# Reading a minibinder interface on the toxin RelE

An aspartate on a target helix lies at the heart of this site, a charged residue flanked by the binder's aromatic rings. The target is the addiction module toxin RelE from Streptomyces, and its partner is a 63-residue helical minibinder.

Target sequence: MKGMVELYAVEAEPEVVSWMTGLIDRHHAHVDFAVGMLAEQVETLRGPYCKHLGGKTWELRFNLGTQAHRVSYWVAPGKRIVLLTHFRKTKMNEKAEVARAIAAQAACEARHAGEATHEYSRATKKGE

Starting binder sequence: MLTLRLRILQLAEENGVSPYTAMFMFAYIKVEARIKGEDSDENIIRAFKKALKIYKKYGPENQ

Computed backbone of the complex, before any changes:
């Protein structure tokens, strides 16, 4: 188990977690599968499940029922995949959502540089 | 003592769920548990077992 697996860790920004809490069980399971496949295949990059948006920002693509959904992500240092934003694709919203995803990646990367100075305080507040 | 991560991976293996899917479920459950203030190891394991039941019912690995 431990010695057999050096996995990419998956992290999710609050927007993605909030969206997932509203999913019916069937859709939630489908997202779990899709993200698991992303983590398994991230080093080989396989279309049509993902698309490069620009810079370090990528987009995971899948359907829930008949609706197309998109979750942006980036591969952060230390074998981490960070899920950034979510949207349901329509013809009119894609350009703005791509810009939003790229901005979210930059903000996330900046926080990781800052969070290195504060990560211990979060653990000590847990009280275990 | 068996770490929480190893317990999660062992449960996933026993249920035929890939370690990649399990680690995402674990990450999601940890965030929810922390928000609720119910992030003890036992609460997280209970939530993970519940999530495994849902995933097995609807996931491609059991179709």

Each design makes one edit to the best binder so far, called the incumbent. All structures and changes in binding come from computation, not from measurement.

## Tyrosine in place of Arg34

Problem: Binder Arg34, on helix 2, has no steady contact with the target. What is the expected binding outcome of tyrosine in its place?

Solution: Probably much diminished binding, with no reliable bound pose. The contacts do not explain the loss.

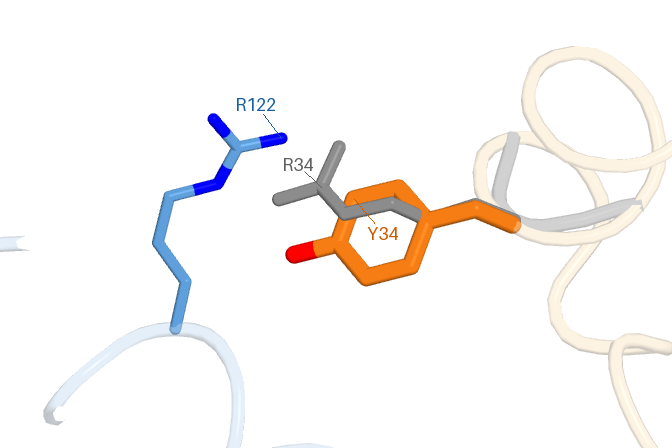
Tyrosine (orange) in place of Arg34 (gray), overlaid on the incumbent's pose, with target Arg122 (blue). Dashes in these pictures mark polar contacts in a single prediction; the text goes by what most predictions agree on, which may be fewer bonds.

## Tyrosine in place of Phe24

Problem: Binder Phe24, on helix 2, nestles among target Val10, Met20, Asp32, Val35 and Leu83. What is the net effect on binding of tyrosine here?

Solution: A large predicted loss, and the binder cannot be placed with confidence. Tyrosine adds only a hydroxyl, so this mostly nonpolar pocket probably lacks room or a hydrogen-bond partner for it.

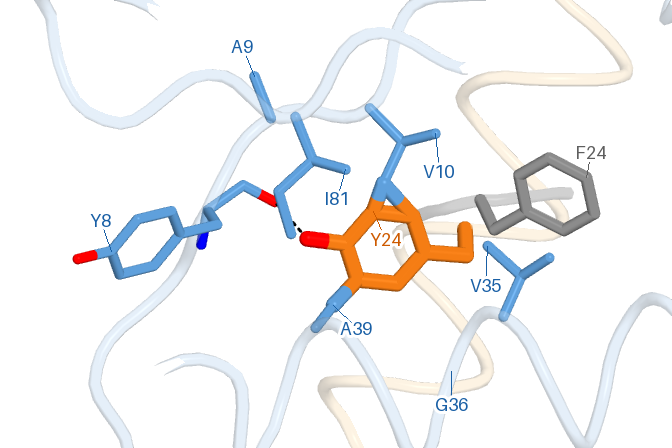
Tyrosine in place of Phe24, with target Val10, Val35 and Ala39.

## Tryptophan in place of Pro60

Problem: Binder Pro60, in the loop after helix 3, rests against target Phe33. How does a design with tryptophan here stack up against the incumbent?

Solution: Far behind it in predicted binding, with an uncertain pose. Proline is compact and restrains the backbone, and a bulky indole may spoil both the loop's shape and its fit.

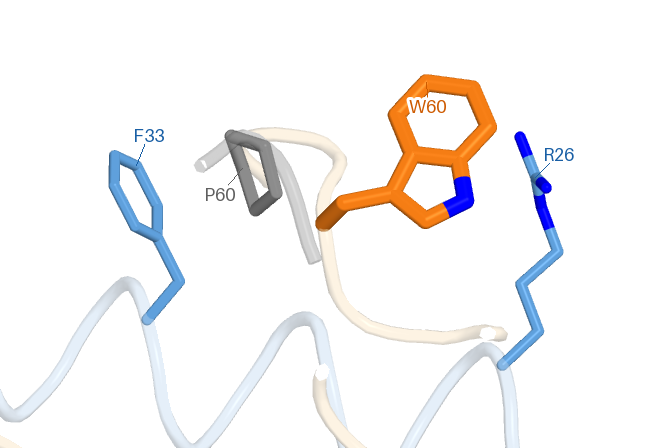
Tryptophan in place of Pro60, overlaid on the incumbent's pose, with target Arg26 and Phe33.

## Tryptophan in place of Tyr58

Problem: Binder Tyr58, on helix 3, lies against target Asp25 and Arg26. How does predicted affinity change with tryptophan in its place?

Solution: Predicted affinity falls sharply, and no dependable pose emerges. Being aromatic is apparently not enough, and the fused rings may be too large for this spot.

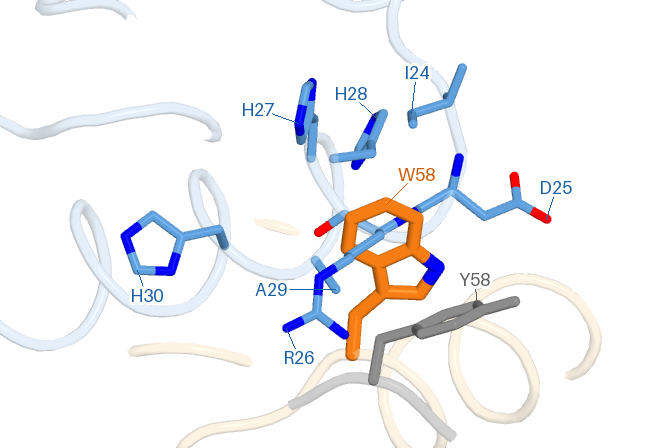
Tryptophan in place of Tyr58, overlaid on the incumbent's pose, with target Asp25, Arg26 and Ala29.

## Histidine in place of Phe24

Problem: Binder Phe24 occupies the pocket formed by target Val10, Met20, Asp32, Val35 and Leu83. Could histidine here cost the binder some of its grip?

Solution: Yes, the predicted grip loosens, though less than with tyrosine. The pose is uncertain. Histidine keeps a flat ring, but its polar nitrogens are probably costly to bury among hydrophobic side chains.

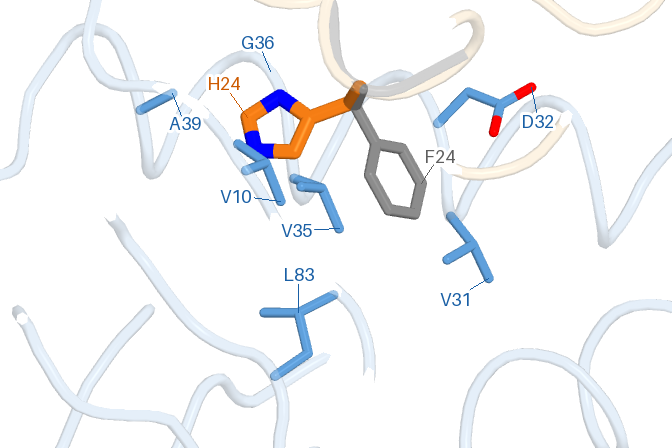
Histidine in place of Phe24, overlaid on the incumbent's pose, with target Val10, Asp32, Val35 and Leu83.

## Lysine in place of Tyr20

Problem: Binder Tyr20, on helix 2, covers target Leu7, Gly36, Ala39 and Glu40. Does lysine in its place make a better binder?

Solution: No, a far worse one is predicted, without a settled pose. Glycine and alanine leave a shallow surface on the target helix, which a broad ring probably covers better than a flexible, charged chain.

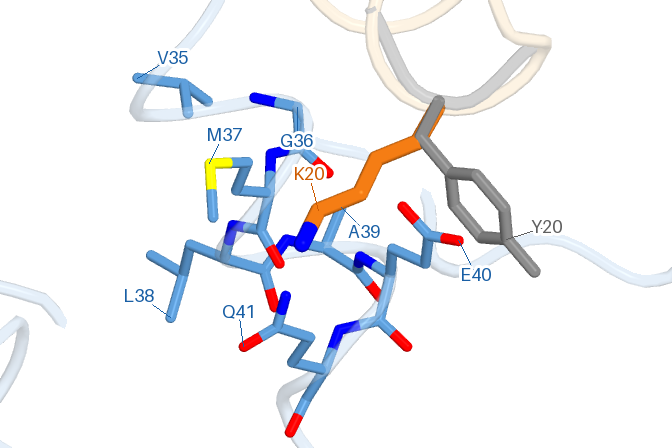
Lysine in place of Tyr20, overlaid on the incumbent's pose, with target Gly36, Ala39 and Glu40.

## Asparagine in place of Tyr55

Problem: Binder Tyr55, on helix 3, presses against target Ala29, Asp32 and Phe33. What binding outcome should we expect from asparagine here?

Solution: Binding is expected to be greatly diminished, and the placement is unreliable. Short, polar asparagine likely cannot span the surface that the ring covers.

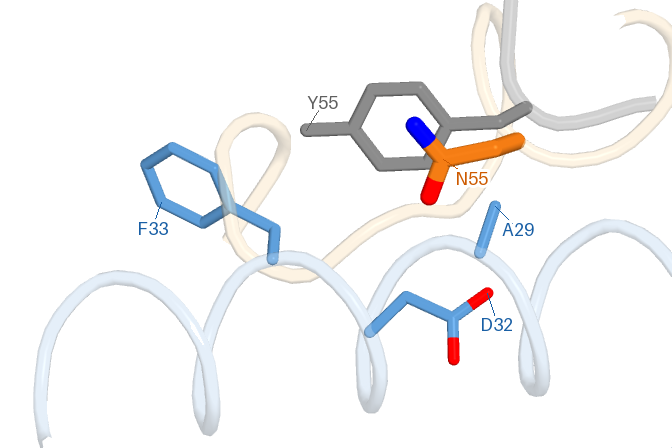
Asparagine in place of Tyr55, overlaid on the incumbent's pose, with target Ala29, Asp32 and Phe33.

## Glutamate in place of Leu6

Problem: Binder Leu6, on helix 1, makes no lasting contact with the target. What is the net effect on binding of glutamate in its place?

Solution: A net gain in predicted binding, and this design becomes the incumbent. Glu6 has no steady target contact either, so the contacts leave the gain unexplained. An indirect effect through the binder's fold or overall charge is possible.

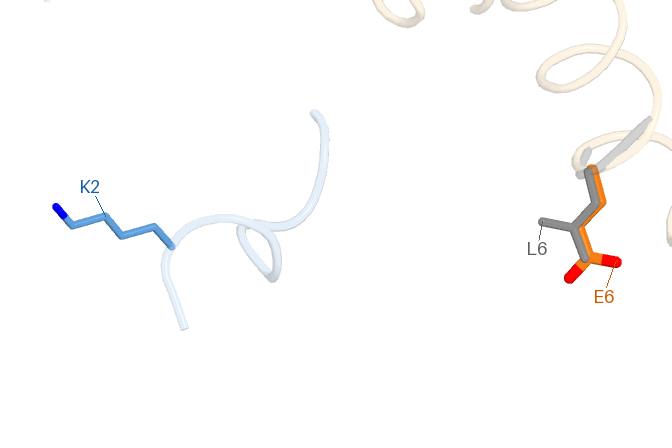
Glutamate in place of Leu6, with target Lys2.

## Asparagine in place of Tyr58

Problem: Binder Tyr58 leans on target Asp25 and Arg26. How does a design with asparagine here compare with the new incumbent?

Solution: It falls far behind in predicted binding and has no trustworthy pose. Although these target residues are charged, they seem to offer a packing surface that a small amide cannot cover.

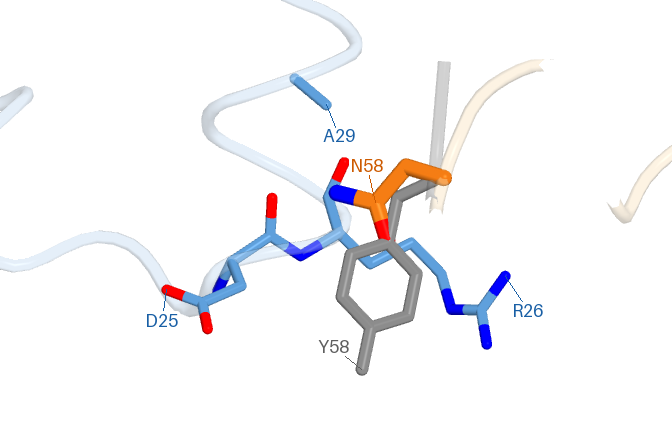
Asparagine in place of Tyr58, overlaid on the incumbent's pose, with target Asp25, Arg26 and Ala29.

## Asparagine in place of Thr21

Problem: Binder Thr21, on helix 2, touches target Asp32, the central aspartate. What happens to predicted affinity with asparagine here?

Solution: It drops steeply, and the pose becomes doubtful. Both residues are small and polar, which suggests that threonine's branched shape matters for the fit.

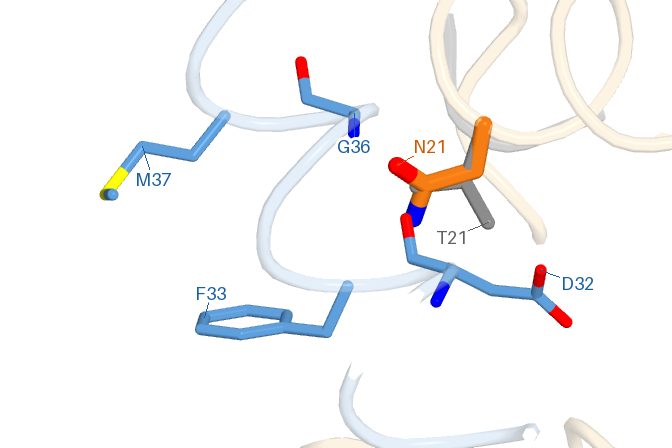
Asparagine in place of binder Thr21, with target Asp32, Phe33 and Gly36.

## Isoleucine in place of Tyr28

Problem: Binder Tyr28, on helix 2, contacts target Val17, Met20 and His28. Could isoleucine here cost the binder some of its grip?

Solution: No, the predicted grip tightens, and Ile28 joins Glu6 in the incumbent. The pose shifts, and Ile28 rests only on target Met20. A smaller hydrophobic side chain may let the whole helix seat better, even while touching less itself.

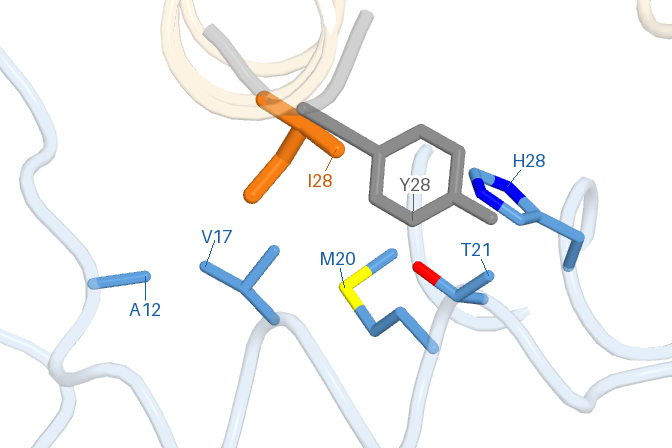
Isoleucine in place of Tyr28, with target Val17, Met20 and His28.

## Arginine in place of Tyr20

Problem: Binder Tyr20 spans target Leu7, Gly36, Ala39 and Glu40. Does arginine in its place improve the binder?

Solution: No, it is predicted to be far worse, with no convincing pose. Arginine, like lysine, could in principle pair with target Glu40, but opposite charge appears a poor substitute for the ring's packing.

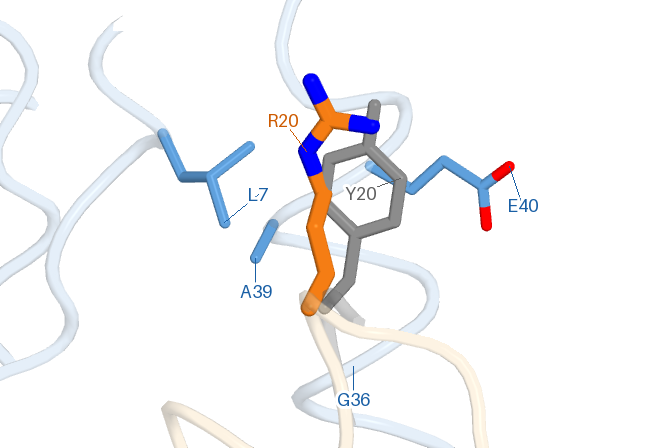
Arginine in place of Tyr20, with target Leu7, Gly36, Ala39 and Glu40.

## Arginine in place of Tyr55

Problem: Binder Tyr55 meets target Ala29, Asp32 and Phe33. What is the expected binding outcome of arginine here?

Solution: Much weaker binding is predicted, and the pose is unresolved. Arginine has the reach that asparagine lacks, so the shared difficulty is probably the missing aromatic ring against target Ala29 and Phe33.

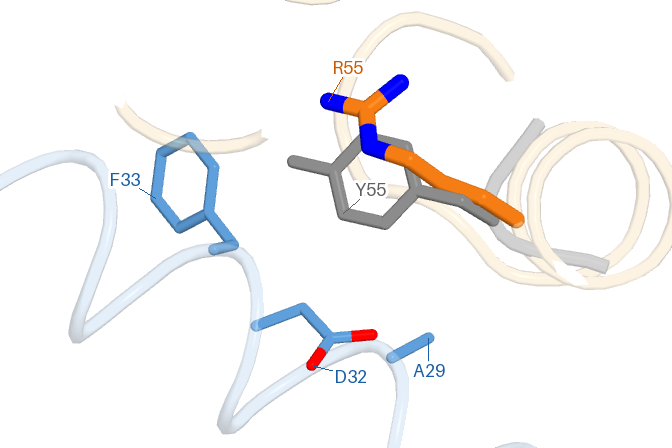
Arginine in place of Tyr55, with target Ala29, Asp32 and Phe33.

## Lysine in place of Phe24

Problem: Binder Phe24 touches target Asp32 along with Val10, Met20, Val35 and Leu83. What is the net effect on binding of lysine in its place?

Solution: A large net loss in predicted binding, with no reliable placement. Burying a charge in this greasy pocket likely costs more than any pairing with the aspartate could repay.

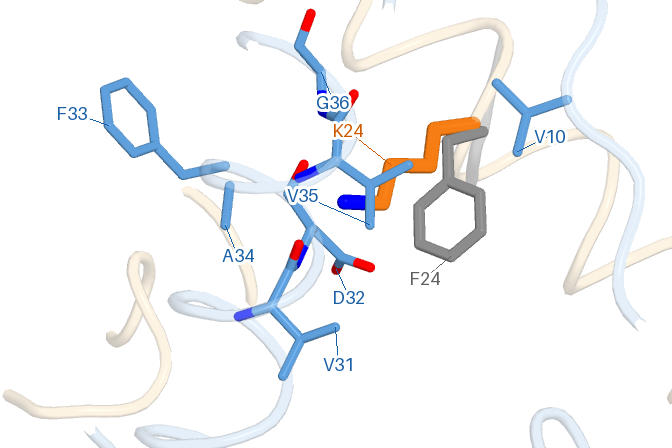
Lysine in place of Phe24, overlaid on the incumbent's pose, with target Val10, Asp32 and Val35.

## Phenylalanine in place of Tyr58

Problem: Binder Tyr58 sits against target Asp25 and Arg26. How does a design with phenylalanine here stack up against the incumbent?

Solution: Roughly level in predicted binding, so the incumbent keeps its tyrosine. Phe58 touches the same target residues, suggesting that the six-membered ring does the work and the hydroxyl adds little.

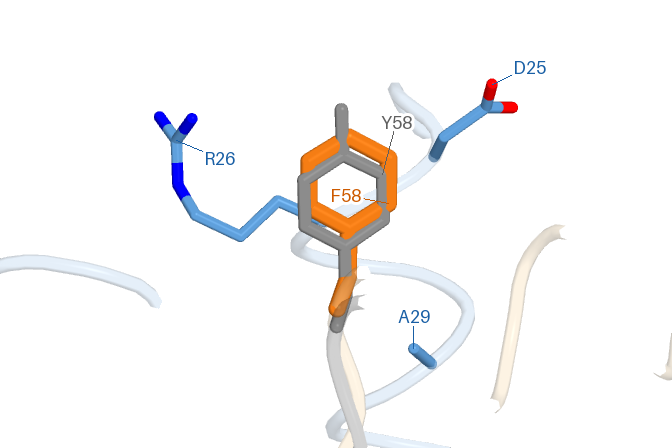
Phenylalanine in place of Tyr58, with target Asp25, Arg26 and Ala29.

## Histidine in place of Ile54

Problem: Binder Ile54, on helix 3, abuts target Asp25. How does predicted affinity respond to histidine in its place?

Solution: Predicted affinity falls a long way. His54 keeps the contact and adds a hydrogen bond to target Asp25, while the hydrogen bond between binder Glu32 and target Thr21 disappears. The new bond may not compensate for losing isoleucine's shape and nonpolar bulk, though the contacts leave the cause open.

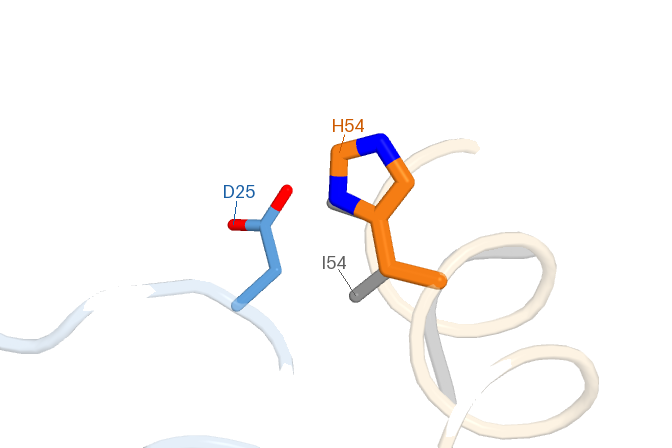
Histidine in place of Ile54, with target Asp25.

## Valine in place of Glu32

Problem: Binder Glu32, on helix 2, forms a hydrogen bond with target Thr21. Could valine here cost the binder some of its grip?

Solution: No, the modelled grip tightens, and Val32 is carried forward. It only grazes target Val17 and Thr21, so new packing hardly explains the gain. Holding a charged glutamate at the interface may cost more than its hydrogen bond returns.

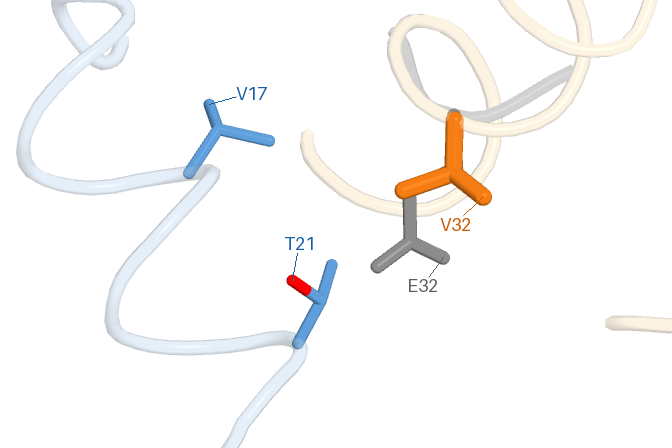
Valine in place of binder Glu32, with target Val17 and Thr21.

## Tyrosine in place of Ala27

Problem: Binder Ala27, on helix 2, just brushes target Val10. Does tyrosine in its place make a better binder?

Solution: Yes, by prediction it does, and Tyr27 enters the incumbent. The pose shifts, and the tyrosine lies against target Glu11 and Ala12, forming a hydrogen bond to the Ala12 backbone. The gain likely comes from engaging a strand that alanine can scarcely reach.

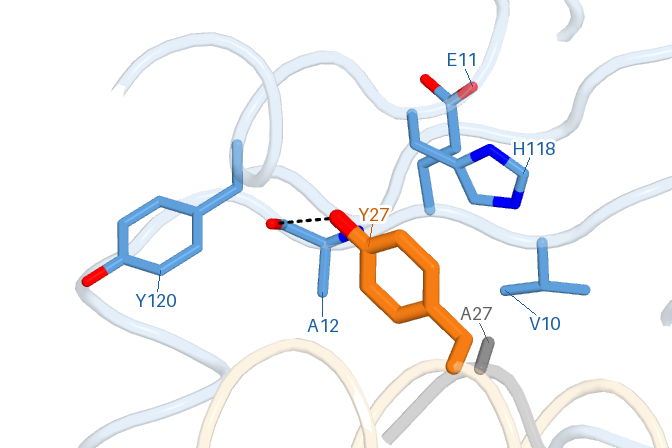
Tyrosine in place of Ala27, with target Val10, Glu11 and Ala12.

## Aspartate in place of Tyr58

Problem: Binder Tyr58 still contacts target Asp25 and Arg26. What binding outcome should we expect from aspartate here?

Solution: Greatly diminished binding is predicted, and the incumbent stands. The pose shifts, and Asp58 touches target Arg26 but no longer Asp25. Losing the ring probably hurts, as with asparagine, and repulsion between the aspartates may add to the cost.

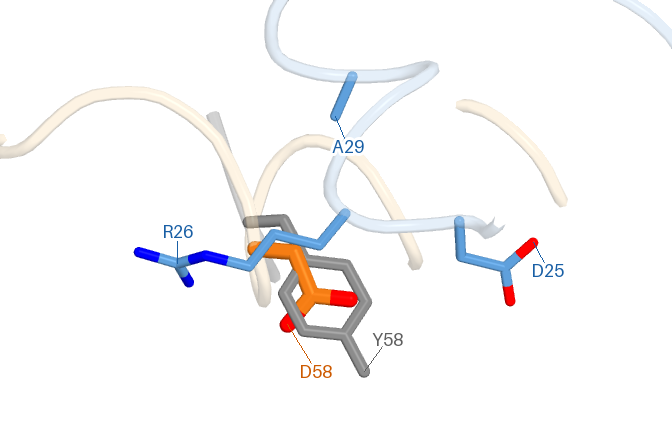
Aspartate in place of Tyr58, with target Asp25, Arg26 and Ala29.

## The design with Glu6, Tyr27, Ile28 and Val32

The best design overall carries glutamate in place of Leu6, tyrosine in place of Ala27, isoleucine in place of Tyr28 and valine in place of Glu32. Its predicted binding is far better than that of the starting binder, and its interface is modelled with confidence.

Final binder sequence: MLTLRERILQLAEENGVSPYTAMFMFYIIKVVARIKGEDSDENIIRAFKKALKIYKKYGPENQ

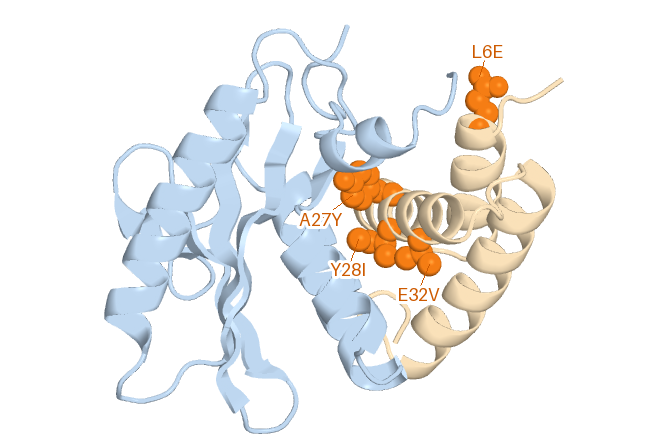
The whole final complex, with the target pale blue, the binder pale orange and the side chains that differ from the start as orange spheres.

## What this target wants from a binder

On binder helix 2, the predictions favor phenylalanine at position 24, in the pocket lined by target Val10, Met20, Val35 and Leu83, and tyrosine at position 20, over target Gly36 and Ala39. They also favor binder Thr21 against target Asp32, binder Tyr27 reaching the strand at target Ala12, and compact hydrophobic side chains at binder positions 28 and 32.

On helix 3 and the following loop, they favor binder Ile54 against target Asp25, and binder Tyr55 and Pro60 against target Phe33. Binder position 58 does best with tyrosine or phenylalanine, lying on target Asp25 and Arg26. Binder Glu6 and Arg34 are preferred to the alternatives seen, for reasons the contacts do not reveal.

The predictions argue against adding polarity at binder position 24, putting tryptophan at 58 or 60, and trading an interface ring for a small amide or for a charge that merely complements a nearby target residue. Even beside this target's charged residues, they mostly favor a well-fitting ring or nonpolar side chain.